Engineer: The target is a PepSY domain-containing protein from Burkholderiales: MVLLLAGPLFLVPAVHAAQTAKAAITQAAPAAAKWQPDAQLTHVSTLRGQADGRAPSWLCTYYSPKAKKSAIVTVRDGGMVEVDADVRNTSVDAIGGDFVDSDQAVAAAAKAGLTFAKAAKDLGFGLVVGGQATGKPQLYWSVMVSGAKGMSGVTLNGKDAAFVKRDDIKY

The starting minibinder is: MSSFRELYFKRNGPELAREILEILRSAPGTEEGEERAMNQIEDLLIKFARENEVSLPYVMEYVFEKVLPRFRLESV

The predicted pose of the binder on its target:
């Protein structure tokens, strides 16, 4: 069965192209390490979030303490990985390895009252350490929905998806 | 967005917003056209972050708060 499908399977990678944040990070990591061996993940985001927490494109930002520079690694469907090296980044706090994936984040945001269509493909997802100015830095997931009358958002604890706050803006 | 970042985006944000809206308005209504438009927007955000030395998380927040609502309002 599998060998008989080899031809068609080469033409169906797009069905598997949308992926969660952790899957995208796995693809980004080798490119980040090639840029700088000490590269640390500092931000993960997408403008094309789906209701199931997957997206066809992810932007993964890394910081190198040795180089004192950042790189943005773009991961897109079809296995595309591209590095924009040697950018400056004002956020240099590393994301630890213990965080919930984007599918859990979007589910938690929905549980907290964020509304969006089941077929949505334009959600904003972001994972970053924040709150440094308060002296209590924490890892956060943000899930955002933009509409004609405003932006609706939920901020979650990045490590366990616990609700932190709503970020609603009306126009 | 902090007050420093709000000041920075006040001066440099209108040009970014105009460019994003132009990309969205010019996109063909096909799936491929929309995909190319979103790829262009992502590349633009990376370029903006590099040129203005602003981290990508803040650029993304600005887009969702200040830019995309304008396009969605125009599309209604």
């Amino acid at each position: 069965m599998v060998l008989l499908l080899a031809g068609p399977l080469f033409l169906v990678p797009a069905v598997h192209a949308a992926q969660t944040a952790k899957a995208a990070i796995t693809q980004a990591a080798p490119a980040a390490a090639k840029w700088q061996p000490d590269a640390q993940l500092t931000h993960v985001s997408t403008l094309r979030g789906q209701a199931d927490g997957r997206a066809p494109s992810w932007l993964c930002t890394y910081y190198s303490p040795k180089a004192k520079k950042s790189a943005i690694v773009t991961v897109r469907d079809g296995g595309m990985v591209e590095v924009d090296a040697d950018v400056r980044n004002t956020s240099v706090d590393a994301i630890g390895g213990d965080f919930v994936d984007s599918d859990q984040a979007v589910a938690a945001a929905a549980k907290a009252g964020l509304t969006f269509a089941k077929a949505a493909k334009d959600l904003g997802f972001g994972l970053v350490v924040g709150g440094q100015a308060t002296g209590k830095p924490q890892l956060y997931w943000s899930v955002m929905v933009s509409g004609a009358k405003g932006m609706s958002g939920v901020t979650l604890n990045g490590k366990d998806a616990a609700f932190v706050k709503r970020d609603d803006i009306k126009y | 967005m902090s007050s420093f970042r709000e000041l920075y985006f006040k001066r440099n944000g209108p040009e970014l917003a105009r460019e994003i809206l132009e990309i969205l308005r010019s996109a063909p209504g096909t799936e491929e056209g929309e995909e190319r438009a979103m790829n262009q927007i992502e590349d633009l955000l990376i370029k903006f972050a590099r040129e203005n030395e602003v981290s990508l998380p803040y650029v993304m927040e600005y887009v969702f708060e200040k830019v995309l609502p304008r396009f969605r309002l125009e599309s209604v």

Analyst: All structures and outcomes here are computed predictions, not measurements.

Engineer: Would the binder bind better or worse after p.Arg50Tyr?

Analyst: Far worse, by prediction. Arg50, in the binder's second helix, hydrogen-bonds to the backbone of target Ala85 and rests against Val87. A rigid tyrosine ring may be unable to do the same, though the variant has no reliable placement to inspect. The starting design remains the template.

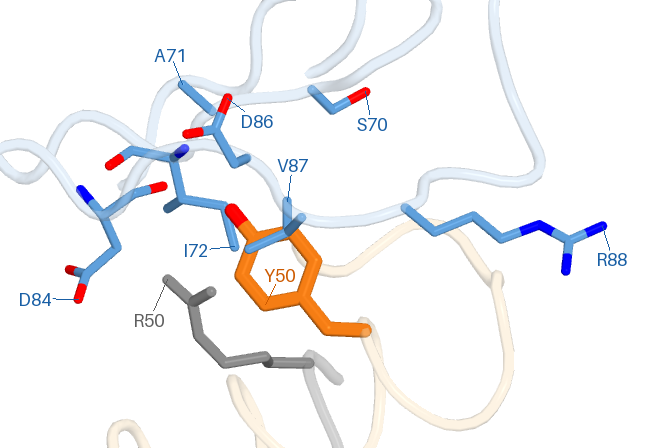
p.Arg50Tyr overlaid on the earlier pose, with the old side chain gray, the new one orange, and target residues including Asp84 and Val87 blue. These views use one predicted model apiece and draw its polar contacts as dashes; only those that persist from model to model count as bonds in the text.

Engineer: Tell me whether p.Tyr58Asn leaves binding better or worse than the template's.

Analyst: Neither; predicted binding looks about equal. Tyr58, in the binder's third helix, only grazes target Thr90, and asparagine makes no lasting contact, so there seems little to lose. The template stays.

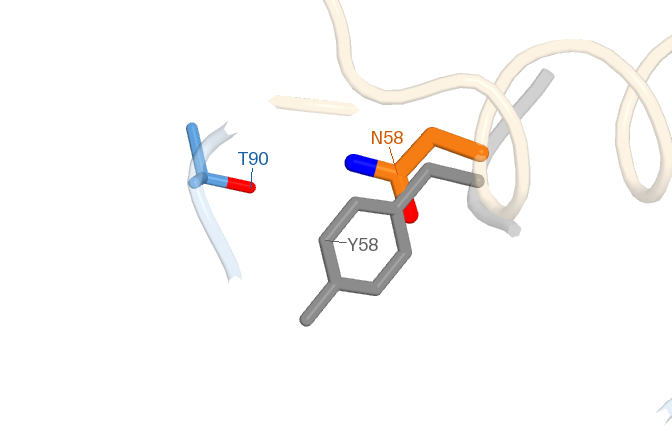
p.Tyr58Asn near target Thr90.

Engineer: Tell me what p.Pro57Glu does to affinity.

Analyst: It raises predicted affinity, and this design becomes the template. Proline, early in the third helix, touches target His43; glutamate keeps that contact and reaches Val128. Binder Arg50 gains a salt bridge to target Asp84, and binder Ser55 settles against target Thr90, although binder Leu56 leaves His43. Both the longer reach and these adjustments may help.

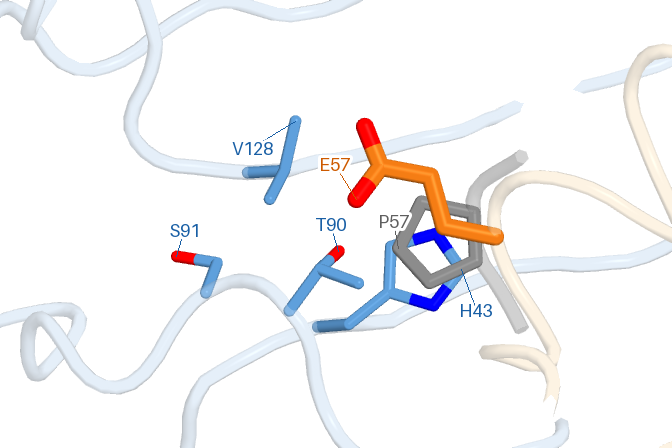
p.Pro57Glu with target His43, Thr90, Ser91 and Val128.

Engineer: Does p.Glu42Asp + p.Asp43Ala + p.Glu65Ala enhance binding?

Analyst: No, it sharply reduces predicted binding, leaving no dependable pose. In the template's second helix, Glu42 forms salt bridges with target Arg48 and Arg76 and a hydrogen bond with Ser57, while binder Asp43 also pairs with Arg76. Binder Glu65 contacts target Met151, Ile169 and Tyr171. Shortening or removing the acids facing the arginines plausibly hurts, but no mutation can be blamed individually.

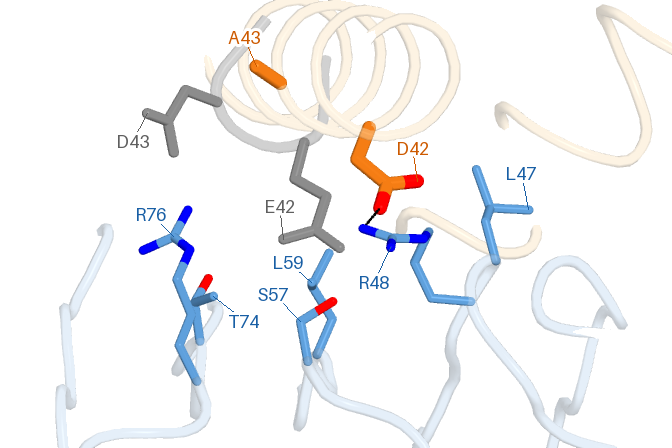
p.Glu42Asp + p.Asp43Ala with target Arg48, Ser57 and Arg76.

Engineer: Were the binder to carry p.Arg72Lys, how would it fare?

Analyst: Likely better than the template, which it replaces. Late in the third helix, lysine preserves the salt bridge to target Asp122 and the packing against Gly147 and Ala148, but gives up arginine's contacts with Ser146. Binder Pro69 now lies against that serine in place of Phe64, and binder Leu45 meets target Leu47. The benefit may come from this repacking.

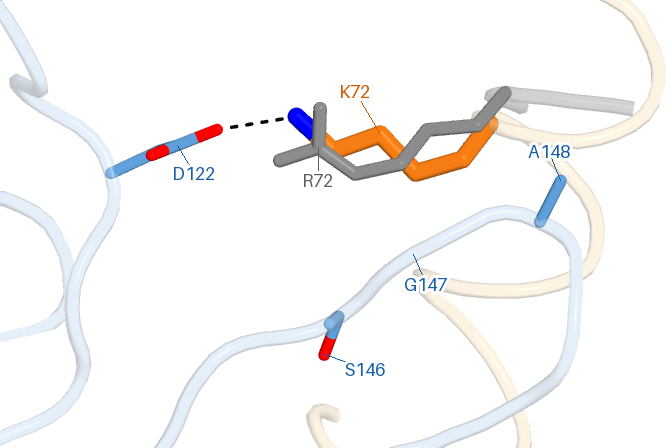
p.Arg72Lys with target Asp122, Ser146, Gly147 and Ala148.

Engineer: Does p.Glu42Pro weaken binding?

Analyst: Yes, severely in the prediction, and no convincing complex forms. Proline removes the acid that engages target Arg48, Arg76 and Ser57. It also lacks the backbone hydrogen a helix needs, so lost charge, distortion or both could be responsible.

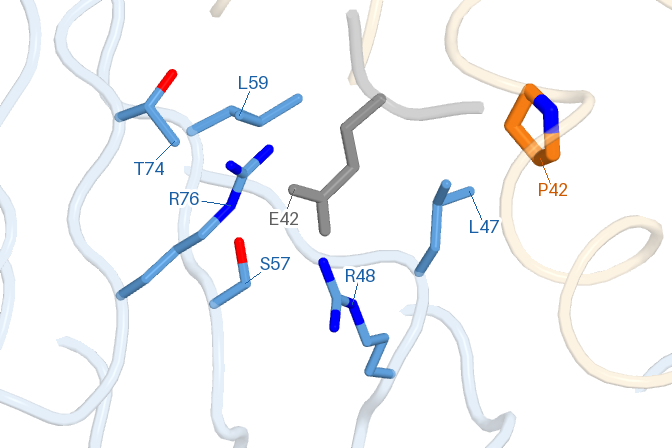
p.Glu42Pro overlaid on the earlier pose, with target Arg48, Ser57 and Arg76.

Engineer: Would binding be better or worse after p.Val54Thr + p.Glu65Leu + p.Leu68His?

Analyst: Far worse, as modelled. Binder Glu65 lies against target Met151 and Ile169, and binder Leu68 against target Ser146; their replacements only skim that surface. In the binder's loop, Val54 has no stable partner, and threonine just brushes target Arg88. The binder also shifts, losing contacts with target Leu47, Gly150 and Tyr171. Which mutation drives this is unresolved.

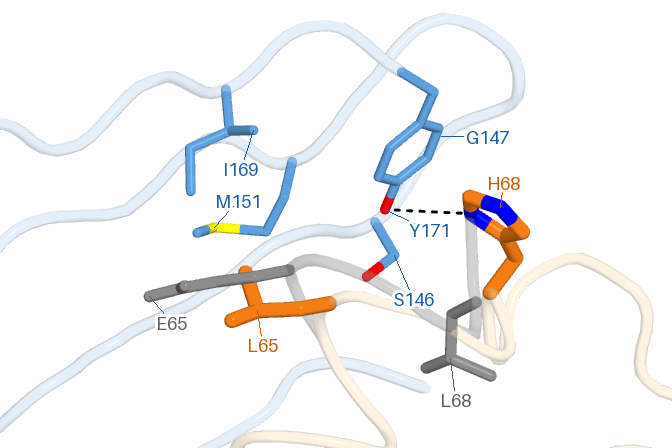
p.Glu65Leu + p.Leu68His with target Ser146, Met151, Ile169 and Tyr171.

Engineer: Tell me whether p.Asn39Asp + p.Ala49Val + p.Ser55Leu leaves binding better or worse.

Analyst: Better, by prediction, and all three enter the template. Binder Asn39 hydrogen-bonds to target Arg48 and Arg76; aspartate, similar in shape but charged, makes salt bridges instead. Binder Val49 grazes target Ile72 and Val87, where alanine has no regular contact, and binder Leu55 leans on target Thr90 as serine does. Binder Glu57 also gains a hydrogen bond to target Ser91, and binder Glu35 no longer sits near the like-charged target Asp77. The added charge is an appealing explanation, but its effect isn't isolated.

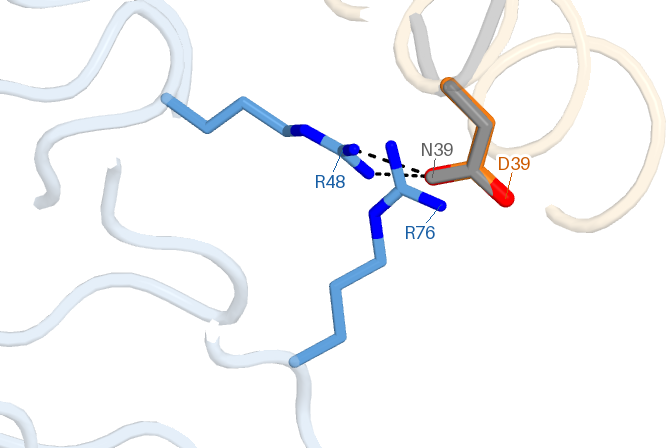
p.Asn39Asp with target Arg48 and Arg76.

Engineer: What does p.Glu35Ser do to affinity?

Analyst: It leaves computed affinity about unchanged. Either side chain at this second-helix position scarcely reaches target Arg48, suggesting that an acid adds little without close pairing. The template keeps Glu35.

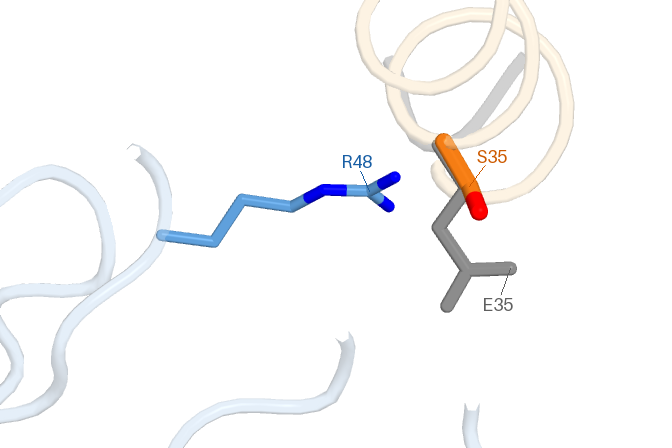
p.Glu35Ser near target Arg48.

Engineer: Does the p.Glu42Gln + p.Glu57Lys + p.Met60Tyr design enhance binding?

Analyst: No, predicted binding falls steeply, and the binder's placement becomes uncertain. Glutamine neutralizes the acid facing target Arg48 and Arg76, lysine reverses the charge beside target His43 and Ser91, and tyrosine puts a ring where methionine fits against target Ser45, Thr46 and Leu47. Any of these could contribute.

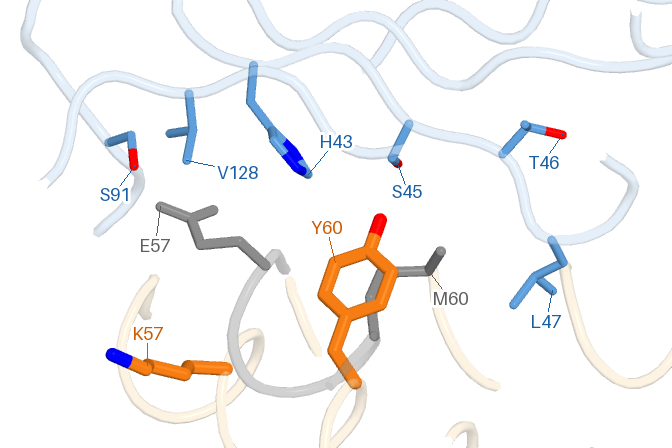
p.Glu57Lys + p.Met60Tyr overlaid on the earlier pose, with target His43, Ser45, Leu47 and Ser91.

Engineer: How would the binder fare with p.Phe64Met?

Analyst: Likely on par with the template. Phe64, in the third helix, covers target Leu47, Leu123, Gly124, Met144 and Met151. Methionine loses Leu123 and Met151, adds Val145 and preserves the backbone hydrogen bond to target Ser146. With some repacking elsewhere, a flexible hydrophobic chain seems an adequate substitute, but Phe64 stays.

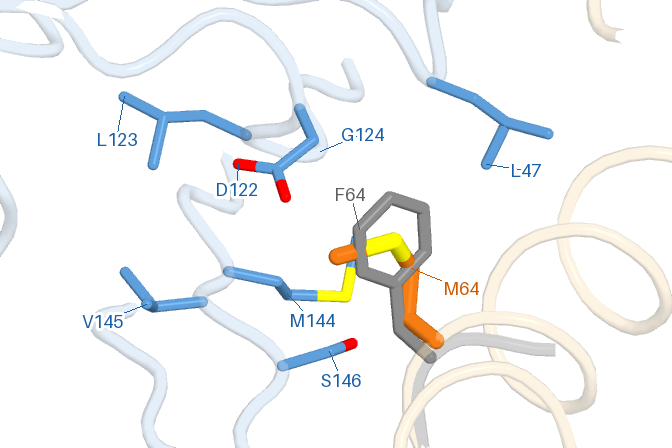
p.Phe64Met with target Leu47, Gly124, Met144 and Val145.

Engineer: Does p.Ile46Val weaken binding?

Analyst: No, predicted binding looks unaffected. In the second helix, valine retains isoleucine's contacts with target Ile72 and Asp84 and also meets Leu59, so the extra carbon appears dispensable. The template is unchanged.

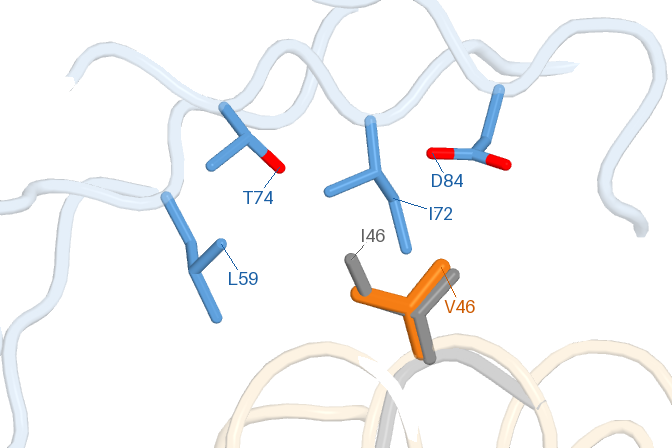
p.Ile46Val with target Leu59, Ile72, Thr74 and Asp84.

Engineer: Would it bind better or worse after p.Met60Leu + p.Phe64Tyr + p.Glu65Tyr?

Analyst: Worse, the prediction says. Binder Leu60 holds target Leu47 but loses Ser45 and Thr46. Binder Tyr64 also lets go of Leu47, while adding hydrogen bonds to the target backbone, including Asp122 and Gly124. Binder Tyr65 keeps glutamate's partners and adds target Met144 and Tyr171. Binder Leu45, Leu68 and Pro69 lose packing too, and the losses may outweigh the new bonds.

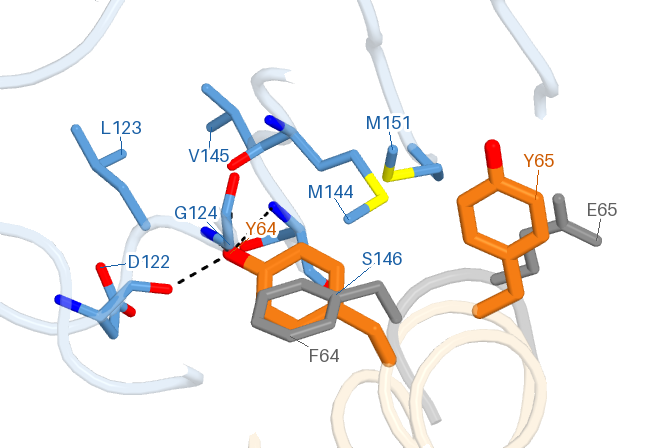
p.Phe64Tyr + p.Glu65Tyr with target Asp122, Gly124, Met144 and Met151.

Engineer: Tell me whether p.Glu42Met binds better or worse than the template.

Analyst: Far worse in the prediction, with no trustworthy pose. Methionine suits a helix and has a reach like glutamate's, but cannot form salt bridges with target Arg48 and Arg76. Alongside the proline result, this suggests the carboxylate itself matters.

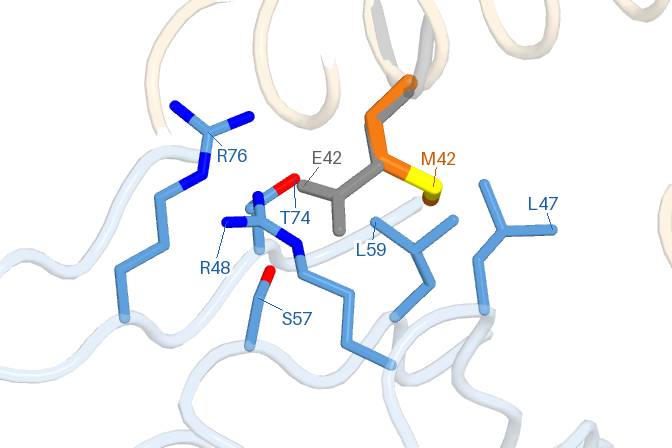
p.Glu42Met overlaid on the earlier pose, with target Arg48, Ser57 and Arg76.

Engineer: Tell me what p.Asp43Ser + p.Leu56Ile + p.Phe64Tyr does to affinity.

Analyst: It lowers expected affinity. Binder Ser43 forfeits the salt bridge to target Arg76, and binder Ile56 keeps target His43 but loses Leu59. Binder Tyr64 retains phenylalanine's packing and adds hydrogen bonds to the backbone of target Asp122 and Gly124. These apparently don't compensate, though tyrosine's own effect remains unknown.

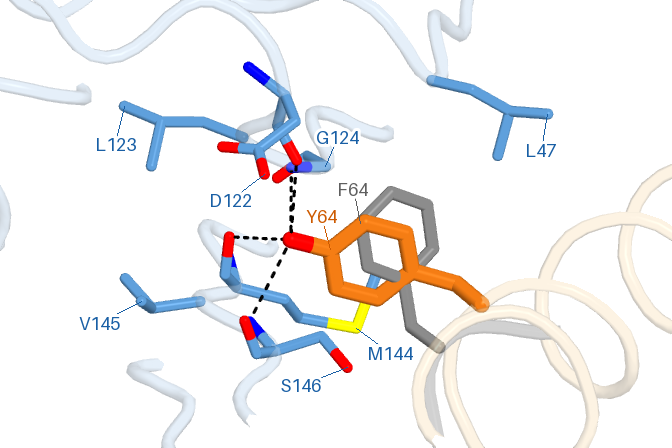
p.Phe64Tyr with target Leu47, Asp122, Gly124 and Met144.

Engineer: Which design is best overall?

Analyst: The one carrying p.Asn39Asp + p.Ala49Val + p.Ser55Leu + p.Pro57Glu + p.Arg72Lys, which has a confidently modelled interface and is predicted to bind far better than the start: MSSFRELYFKRNGPELAREILEILRSAPGTEEGEERAMDQIEDLLIKFVRENEVLLEYVMEYVFEKVLPRFKLESV

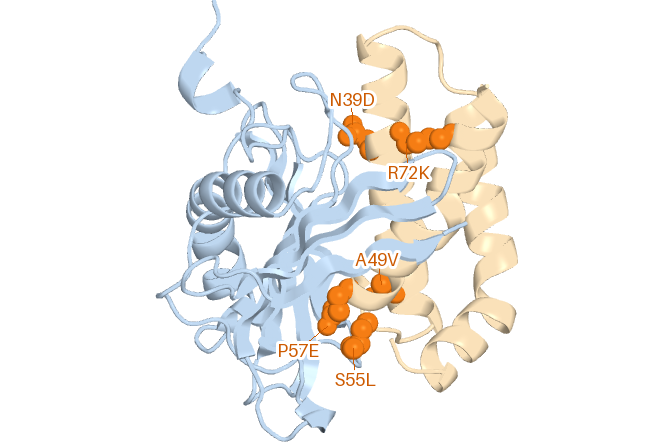
The final complex, with the target pale blue, the binder pale orange and side chains differing from the start as orange spheres.

Engineer: What does this target want from a binder?

Analyst: The predictions favor acids on the second helix facing target Arg48 and Arg76: Glu42 above all, with Asp39 and Asp43 supported only by combined mutations. They also favor binder Arg50 by the backbone of target Ala85, glutamate over proline at 57 beside target His43, and lysine over arginine at 72 opposite target Asp122.

Hydrophobic binder residues at 46, 56, 60, 64 and 68 cover the target's strands, with valine tolerated at 46 and methionine at 64. Peripheral positions 35 and 58 accept smaller polar residues. The predictions disfavor removing the acid at 42, putting tyrosine at 50, and combinations that loosen the third helix's packing, even when they add hydrogen bonds.